Student: How does an antibody grip a surface crowded with arginines and lysines, with amide side chains and oily methionines mixed in? That is the problem at this site on a YlxR family protein from Candidatus Fimimonas.

The target sequence is: MKNKIPQRMCVSCRNMFPKNQLVRLVATESGVKVDGTGKMSGRGVYLCKNRQCIQRAAKNKGFERAHGFAVTEQLQQELEKLIEK

The starting antibody Fv, with each chain numbered sequentially, is: VH: EVQLQESGPSLVKPSQTLSLTCSVTGDSVTRIHWSWIRKFPGNKLEYMGYISVYGITLYHPSLKSRISITRDTSKNQHYLQLSSVTTEDTATYYCANGMNWYWGEGTLVTVSA VL: DIVLTQSPATLSVTPGDSVSLSCRASQSISSFLHWYQQKSHESPRLLIKYASELESGIPSRFSGSGSGTDFTLSINSVETEDFGMYFCQQSLEDLLTFGGGTKLEIK

Predicted structure:
């Protein structure tokens, strides 16, 4: 029996990946935050840990309409620091 | 390693509904952003729309009143329906899988009386 | 909608020539530009993704450059198998769009 890691869709490229290959973003009352633990309460979306997917999420005009939040310049900078590590 | 195959009638009469099936096989079946594209005579490509794994659709604005894209994830199939066709809908129809740019072989559909 | 304009419409060359194909976007699309080749009776084949990333299995004589609005596909020393249609495609917006194509043909 093979082990299965739950699959999630990257909201930017719309492909499915094992959850541990993605970063989770959670909408909170104070804005959207990166969920480093995977345990933050709230509605979450997932994003590939790469520059192309992060940049697309920030620049895609339909993104906020589809997901209810925007990838602001500050959030984009935070996400890009994660892929440098 | 992903393979996509279109199937359906090659000839459709004006005013009828064009119905095509895309069958998907291979290791990347978990990449399920399922699209339809068509190529007109004269080599013009048009992105018709997609359906996501969660059932969210997006359609080209010029087709929105006539197009339906649906899927059956248990069969790894997705479907195109285009109603009220005219001769302007004659094209080679391709299915494609997500941003991974896998394309089917294409099927020519001629709309003719 | 993001309009992609390819030029020239037709490019006639002799095998061994080096060529450049142009794709211009109506608004900035960063590097979300991809290049396809389509030969007669075949489906499109991805050559370059994200403006400059060569797809696995594509000969190294193909290369891409550009960002923003101006993009170039270069073929260094054209081979007879390279003749056919070339399309650019943007993926910044969910409604994907294609350029009108460049036909590469033997002189």
């Amino acid at each position: 029996m093979k082990n299965k890691i739950p699959q999630r869709m990257c909201v930017s490229c719309r492909n499915m990946f094992p959850k541990n290959q993605l970063v989770r973003l959670v909408a909170t009352e104070s804005g959207v935050k990166v969920d480093g633990t995977g345990k933050m309460s709230g509605r979450g979306v997932y994003l590939c840990k790469n520059r192309q997917c992060i940049q697309r999420a920030a620049k895609n005009k339909g993104f906020e309409r589809a997901h209810g939040f925007a990838v602001t310049e500050q959030l984009q900078q935070e996400l890009e620091k994660l892929i440098e590590k | 390693e992903v393979q996509l195959q279109e199937s359906g009638p090659s000839l459709v009469k004006p005013s009828q509904t064009l119905s095509l099936t895309c069958s998907v096989t291979g290791d990347s079946v978990t990449r399920i952003h399922w699209s339809w594209i068509r190529k007109f005579p004269g080599n013009k490509l048009e992105y018709m729309g997609y359906i996501s794994v969660y059932g969210i659709t997006l359609y080209h604005p010029s087709l929105k009143s006539r197009i339906s894209i649906t899927r059956d994830t248990s069969k790894n199939q997705h479907y195109l329906q285009l109603s009220s066709v005219t001769t302007e809908d004659t094209a080679t129809y391709y299915c494609a899988n997500g941003m991974n740019w896998y394309w089917g072989e294409g099927t020519l559909v001629t709309v003719s009386a | 909608d993001i309009v992609l304009t390819q030029s020239p419409a037709t490019l006639s060359v002799t095998p061994g020539d080096s060529v450049s194909l142009s794709c211009r976007a109506s608004q900035s699309i960063s590097s979300f530009l991809h290049w396809y080749q389509q030969k007669s009776h075949e489906s499109p084949r991805l050559l370059i993704k994200y403006a400059s990333e060569l797809e696995s299995g594509i000969p190294s004589r193909f290369s891409g450059s550009g960002s923003g609005t101006d993009f170039t596909l270069s073929i260094n020393s054209v081979e007879t198998e390279d003749f056919g249609m070339y399309f650019c495609q943007q993926s910044l917006e969910d409604l994907l769009t294609f350029g009108g194509g460049t036909k590469l043909e033997i002189k």

Tutor: Those long basic side chains offer both a charged tip to pair with and a hydrocarbon stem to lean on. Initially, the heavy chain covers the target's strand residues Met9, Arg14 and Met16, while the light chain meets helical Gln52, Gln55, Arg56 and Lys59 and loop residues Asn60 and Lys61. Light Asp94 links the two regions through salt bridges to target Arg14 and Arg56. Every structure and binding verdict here comes from computation, not measurement. We compare each step with the incumbent, the best design so far.

Student: What does light p.Glu93Gly, in CDR-L3, do?

Tutor: Predicted affinity decreases sharply, so the starting design remains the incumbent. Glu93 lies against target Lys61 and hydrogen-bonds to its backbone. With glycine, the model finds no reliable way to seat the antibody. Losing the side chain and loosening the loop could both contribute.

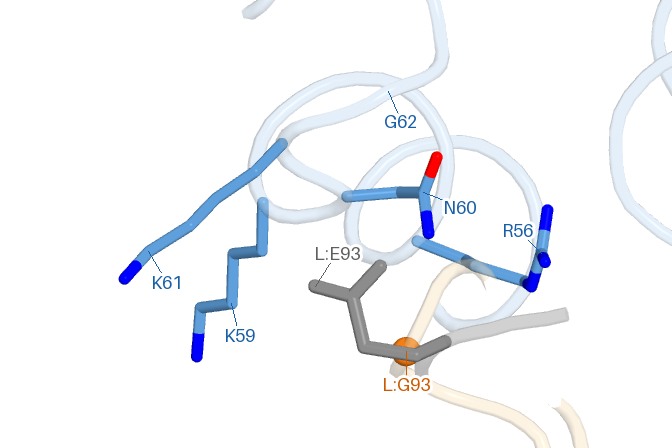
Light p.Glu93Gly near target Asn60 and Lys61, with the old side chain gray, the new one orange and target residues blue. Dashes in these pictures mark polar contacts in a single prediction; the discussion ignores those that don't recur across predictions.

Student: What about heavy p.His33Phe + light p.Ser30Val, in the first CDR of each chain?

Tutor: The pair is superior by the score and becomes the incumbent. Heavy Phe33 rests on target Arg14 as histidine did, and its larger, less polar ring may suit the arginine's stem and flat tip. Light Val30 gives up serine's hydrogen bond to target Lys59 and only grazes Gln55 and Lys59. Since they arrive together, neither substitution can claim the gain.

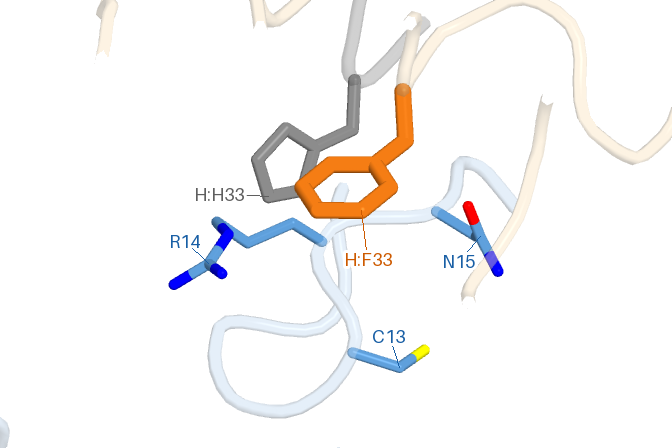
Heavy p.His33Phe beside target Cys13, Arg14 and Asn15.

Student: How does heavy p.Phe33Asp + light p.Phe32Thr fare?

Tutor: It is less likely to bind, by the model, and both phenylalanines stay. Heavy Asp33 keeps contact with target Arg14 and adds a salt bridge. But light Phe32, in CDR-L1, spans target Gln52, Gln55 and Arg56, whereas threonine merely brushes Arg56. The new charge pair apparently cannot make up for removing two rings, though their shares are unresolved.

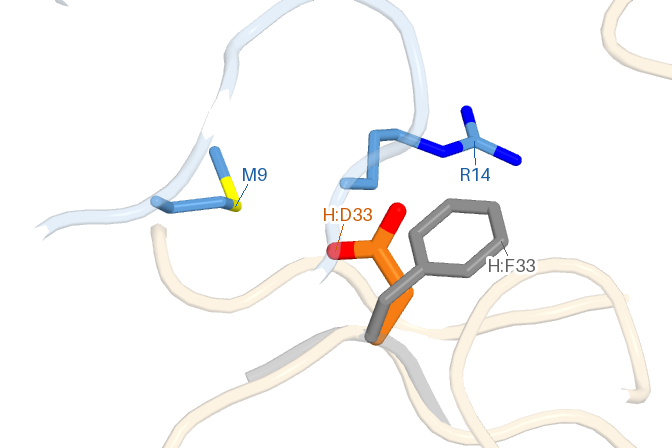
Heavy p.Phe33Asp near target Met9 and Arg14, with the old binder overlaid on the new pose.

Student: And heavy p.Ile32Leu, in CDR-H1?

Tutor: That is predicted to diminish binding, so isoleucine stays. In the incumbent, Ile32 sits against target Asn15, and leucine does too. The contacts leave the loss unexplained, although isoleucine's branch near the backbone might help shape the loop.

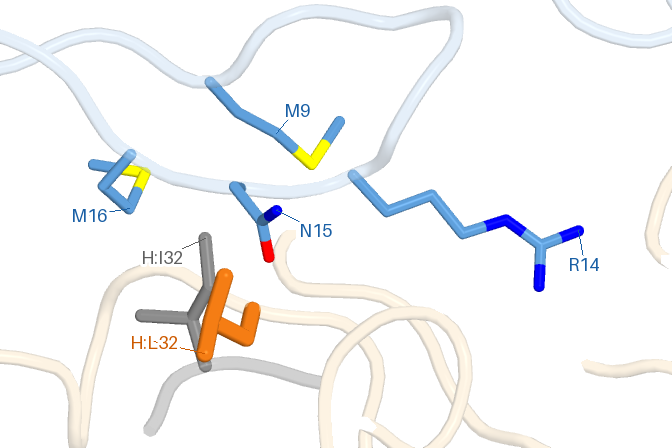
Heavy p.Ile32Leu with target Arg14, Asn15 and Met16.

Student: What happens with heavy p.Ser52Asn, in CDR-H2?

Tutor: Predicted affinity increases, and Asn52 joins the incumbent. Serine has no consistent contact with the target, while the longer asparagine just reaches target Met9. So faint a touch explains little, and the amide may also help organize its own loop.

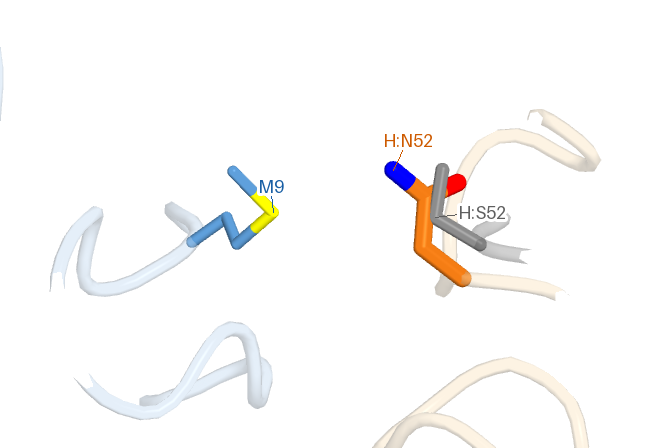
Heavy p.Ser52Asn beside target Met9.

Student: What comes of light p.Ser91Ala, in CDR-L3?

Tutor: The design is far inferior by the score, and serine is retained. Both residues hydrogen-bond to target Arg56 through their backbone, so the contacts do not account for the drop. Perhaps a polar side chain here supports the loop in a way that a methyl group cannot.

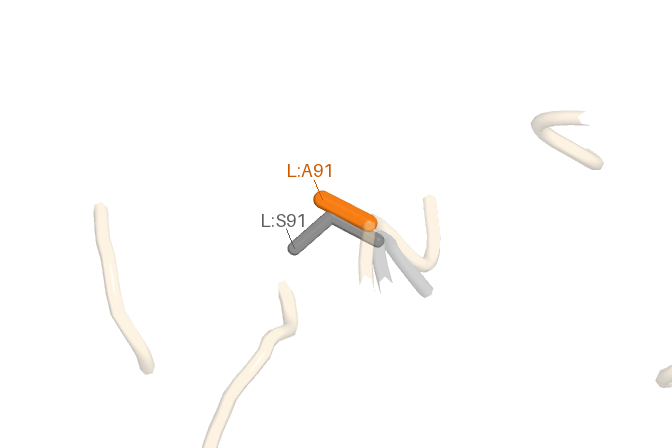
Light p.Ser91Ala, with no target residue near enough to be drawn.

Student: How about heavy p.Val53Ala + light p.Phe32Leu?

Tutor: Predicted affinity decreases, and neither is kept. Heavy Val53, in CDR-H2, nestles against target Met9 and Met16, contacts that the shorter alanine cannot sustain. Light Leu32 holds target Gln52 and Arg56 but loses Gln55. Elsewhere, heavy Arg31 loses its backbone-to-backbone hydrogen bond with target Met16, and light Leu92 stops leaning on target Arg56. Either trimmed side chain could be responsible.

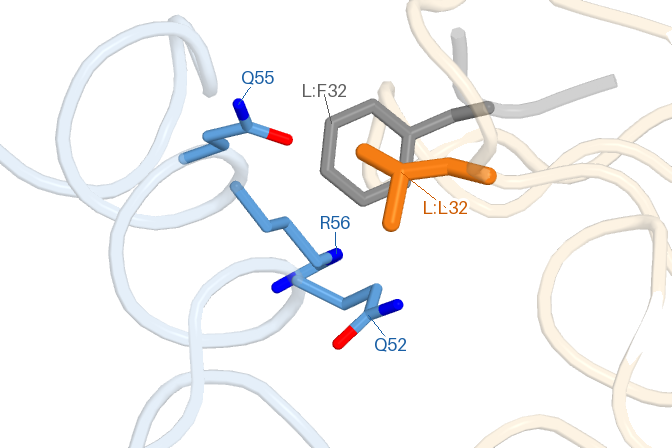
Light p.Phe32Leu facing target Gln52, Gln55 and Arg56.

Student: What does light p.Phe32Leu do alone?

Tutor: It is much less likely to bind, by the model, so Phe32 stays. Leucine again reaches target Gln52 and Arg56 without Gln55. The heavy chain also loosens: Arg31 and Val53 lose target Met16, and Tyr54 loses target Met9. I infer that a broad ring on the helix helps position the whole Fv. The contacts do not say why the previous pair suffers less.

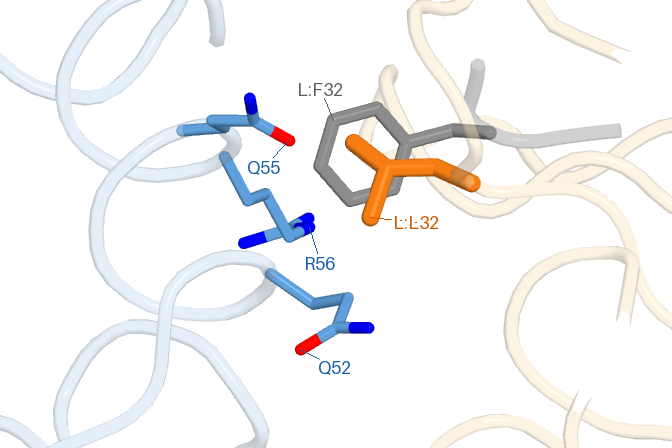
Light p.Phe32Leu alone, with target Gln52, Gln55 and Arg56.

Student: Where does heavy p.Arg31Tyr, in CDR-H1, lead?

Tutor: To a steep fall in predicted affinity, and the incumbent stands. Arg31's backbone bond to target Met16 disappears, tyrosine only skims target Asn15, and neighboring heavy Ile32 loses its hold on Asn15. Tyrosine has the same backbone groups, so its bulky ring probably disturbs how the loop lies along the strand.

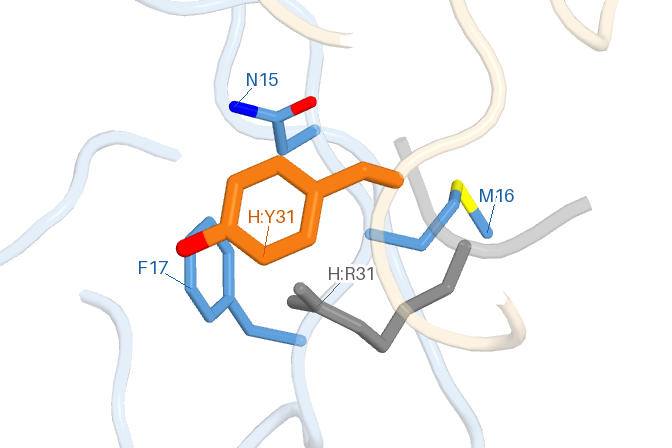
Heavy p.Arg31Tyr near target Asn15, Met16 and Phe17.

Student: What is the verdict on heavy p.Val53Pro?

Tutor: It is predicted to boost binding and is carried forward. Proline keeps valine's contacts with target Met9 and Met16 and adds Arg14. Around it, heavy Phe33 gains a backbone-to-backbone hydrogen bond with target Arg14, heavy Asn52 settles against target Met9, and heavy Tyr54 hydrogen-bonds to that methionine's backbone. Proline's ring plausibly supplies the nonpolar surface that alanine lacks while fixing CDR-H2 in a suitable shape.

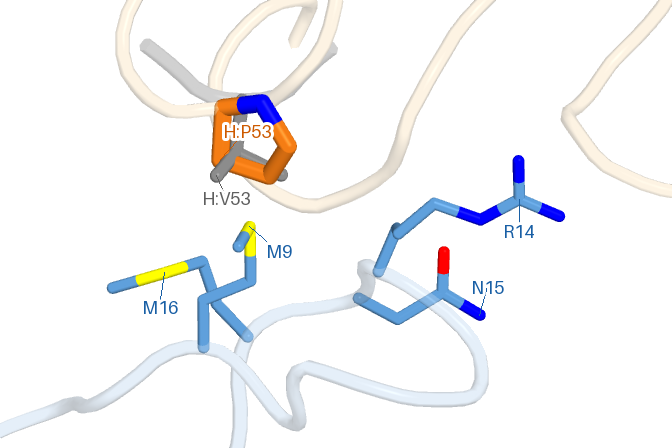
Heavy p.Val53Pro among target Met9, Arg14 and Met16.

Student: And heavy p.Ile32Arg + light p.Glu93Asp?

Tutor: By the score, that is greatly inferior, and both are dropped. Heavy Arg32 trades isoleucine's fit against target Asn15 for glancing contact with Arg14 and Asn15. The shorter light Asp93 loses glutamate's bond to target Lys61 and only skirts Arg56, Asn60 and Lys61. Heavy Phe33 also loses its backbone bond to target Arg14, though heavy Met99 gains target Cys13 and Arg56. This step cannot apportion the blame.

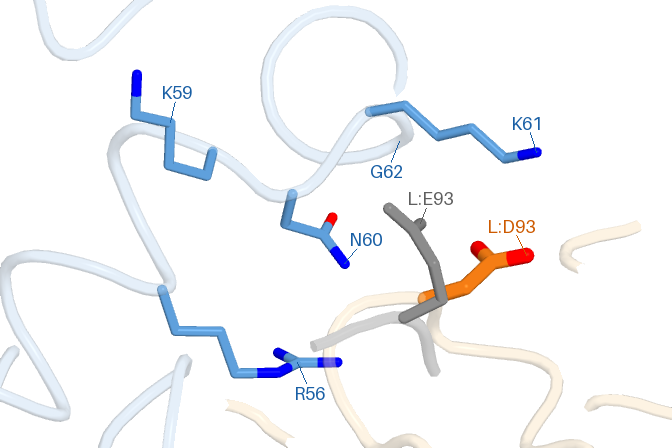
Light p.Glu93Asp near target Arg56, Asn60 and Lys61.

Student: What about light p.Ser91Asp?

Tutor: Predicted affinity is essentially unchanged, so the incumbent keeps serine. Aspartate preserves the backbone bond to target Arg56 and adds a salt bridge to it. Meanwhile, light Asp94 loses its own bridge to Arg56, and light Leu92 loses its backbone bond there. The arginine seems simply to change partners. With alanine doing so poorly, a small polar residue may be what this position needs.

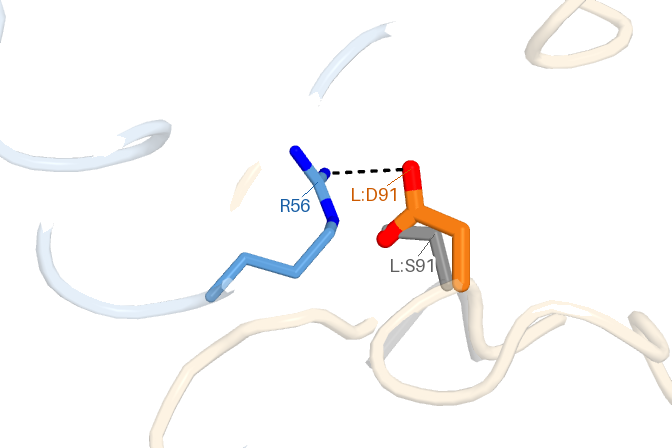
Light p.Ser91Asp beside target Arg56.

Student: How does light p.Ser52Thr + light p.Glu93Asp turn out?

Tutor: It is about as likely to bind as the incumbent, by the model, and is not adopted. Neither residue at light 52, in CDR-L2, engages the target consistently. Asp93 exchanges glutamate's contacts with target Lys61 for a backbone hydrogen bond to target Arg56, and light Gln27 loses its bond to Lys61. So the Lys61 contacts look replaceable in this setting, and glycine's cost may have more to do with flexibility or lost charge.

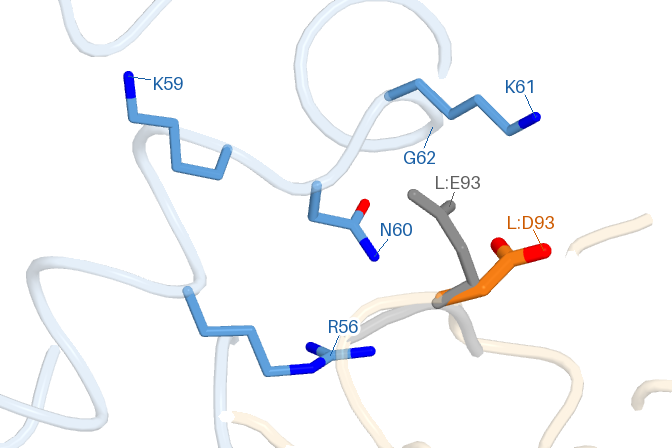
Light p.Glu93Asp with target Arg56, Lys59, Asn60 and Lys61.

Student: What does light p.Tyr50Arg, in CDR-L2, bring?

Tutor: It is predicted to diminish binding severely, and tyrosine stays. Both side chains lie against target Gln52, but the heavy chain rearranges. Phe33 loses target Cys13 and its backbone bond to Arg14, and Asn52 leaves target Met9, while Met99 picks up target Cys13 and Arg14. Replacing a ring with a flexible cation near a basic helix may unsettle the fit.

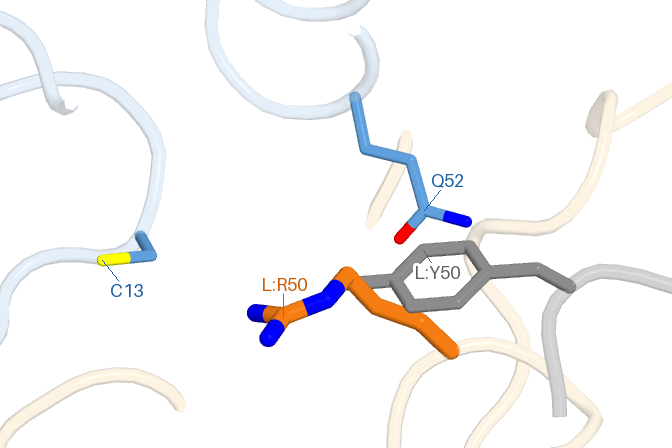
Light p.Tyr50Arg near target Cys13 and Gln52.

Student: And heavy p.Ile32Arg by itself?

Tutor: Predicted affinity decreases greatly, so the incumbent holds. Arginine again makes only fleeting contact with target Arg14 and Asn15, and the antibody shifts. Heavy Arg31 and Phe33 lose their backbone bonds to target Met16 and Arg14, despite new packing by heavy Phe33 and Met99. This substitution could therefore explain the earlier loss when paired with light p.Glu93Asp. Repulsion from target Arg14 is plausible, but leucine's result suggests that shape matters too.

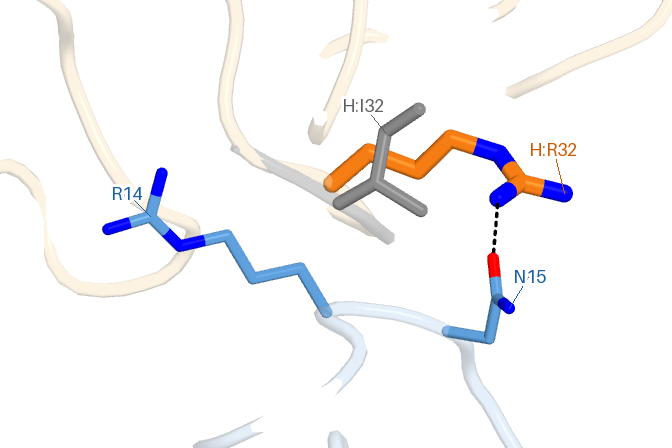
Heavy p.Ile32Arg by target Arg14 and Asn15, with the old binder overlaid on the new pose.

Student: What happens with heavy p.Asn100Asp + light p.Phe32Leu?

Tutor: The pair is markedly inferior by the score and is set aside. Heavy position 100, in CDR-H3, has no lasting target contact with either residue. Light Leu32 now retains only target Arg56 of the ring's three partners. Heavy Arg31 and Phe33 lose their backbone bonds, and heavy Ile32 leaves target Asn15. This resembles leucine's effect alone, so aspartate's own contribution is unknown.

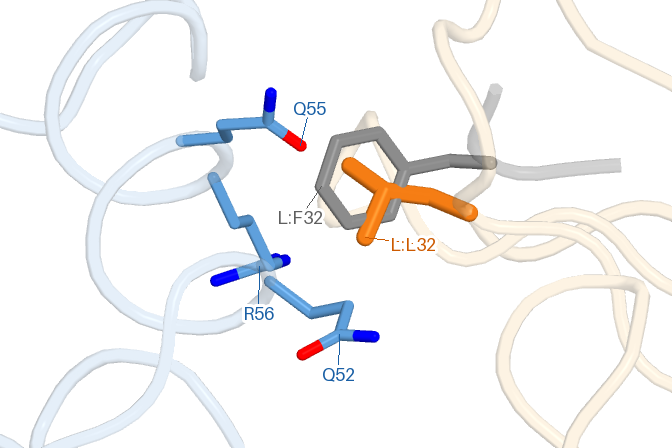
Light p.Phe32Leu opposite target Gln52, Gln55 and Arg56.

Student: Which design is best overall?

Tutor: The one carrying heavy p.His33Phe + p.Ser52Asn + p.Val53Pro and light p.Ser30Val. It is far more likely to bind than the start, by the model, and its interface is predicted with confidence.

Its sequence is: VH: EVQLQESGPSLVKPSQTLSLTCSVTGDSVTRIFWSWIRKFPGNKLEYMGYINPYGITLYHPSLKSRISITRDTSKNQHYLQLSSVTTEDTATYYCANGMNWYWGEGTLVTVSA VL: DIVLTQSPATLSVTPGDSVSLSCRASQSIVSFLHWYQQKSHESPRLLIKYASELESGIPSRFSGSGSGTDFTLSINSVETEDFGMYFCQQSLEDLLTFGGGTKLEIK

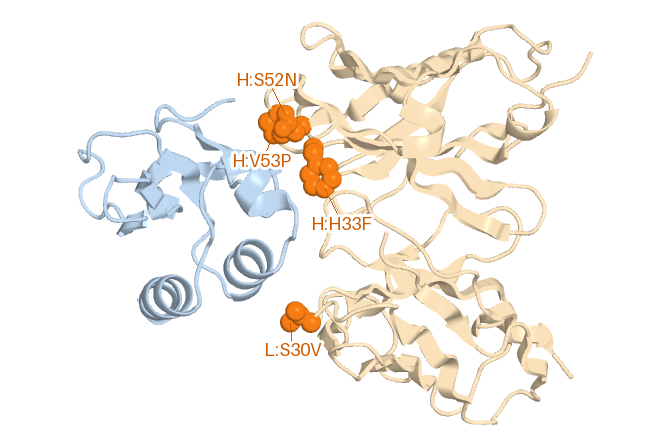
The final complex, with the target pale blue, the binder pale orange and side chains that differ from the start as orange spheres.

Student: So what does this target want from a binder?

Tutor: Along the target's strands, the predictions favor close packing and backbone pairing. Heavy Arg31 and Phe33 bond to the backbone of target Met16 and Arg14, with branched heavy Ile32 against Asn15. Heavy Asn52, compact Pro53 and aromatic Tyr54 cover target Met9, the latter two also reaching Met16.

On the helix, they favor rings at light 32 and 50, with light Val30 and Leu92 against target Lys59. In CDR-L3, they favor a small polar residue at 91 and an acid at 93. Light Asp94, never varied, bridges target Arg14 and Arg56.

They argue against shrinking light Phe32, putting alanine at light 91 or glycine at light 93, placing arginine at heavy 32 or light 50, and using tyrosine at heavy 31 or leucine at heavy 32. Basic as this site is, no step that adds an acid improves predicted binding, so preserve the existing charge pairs and refine the fit around them.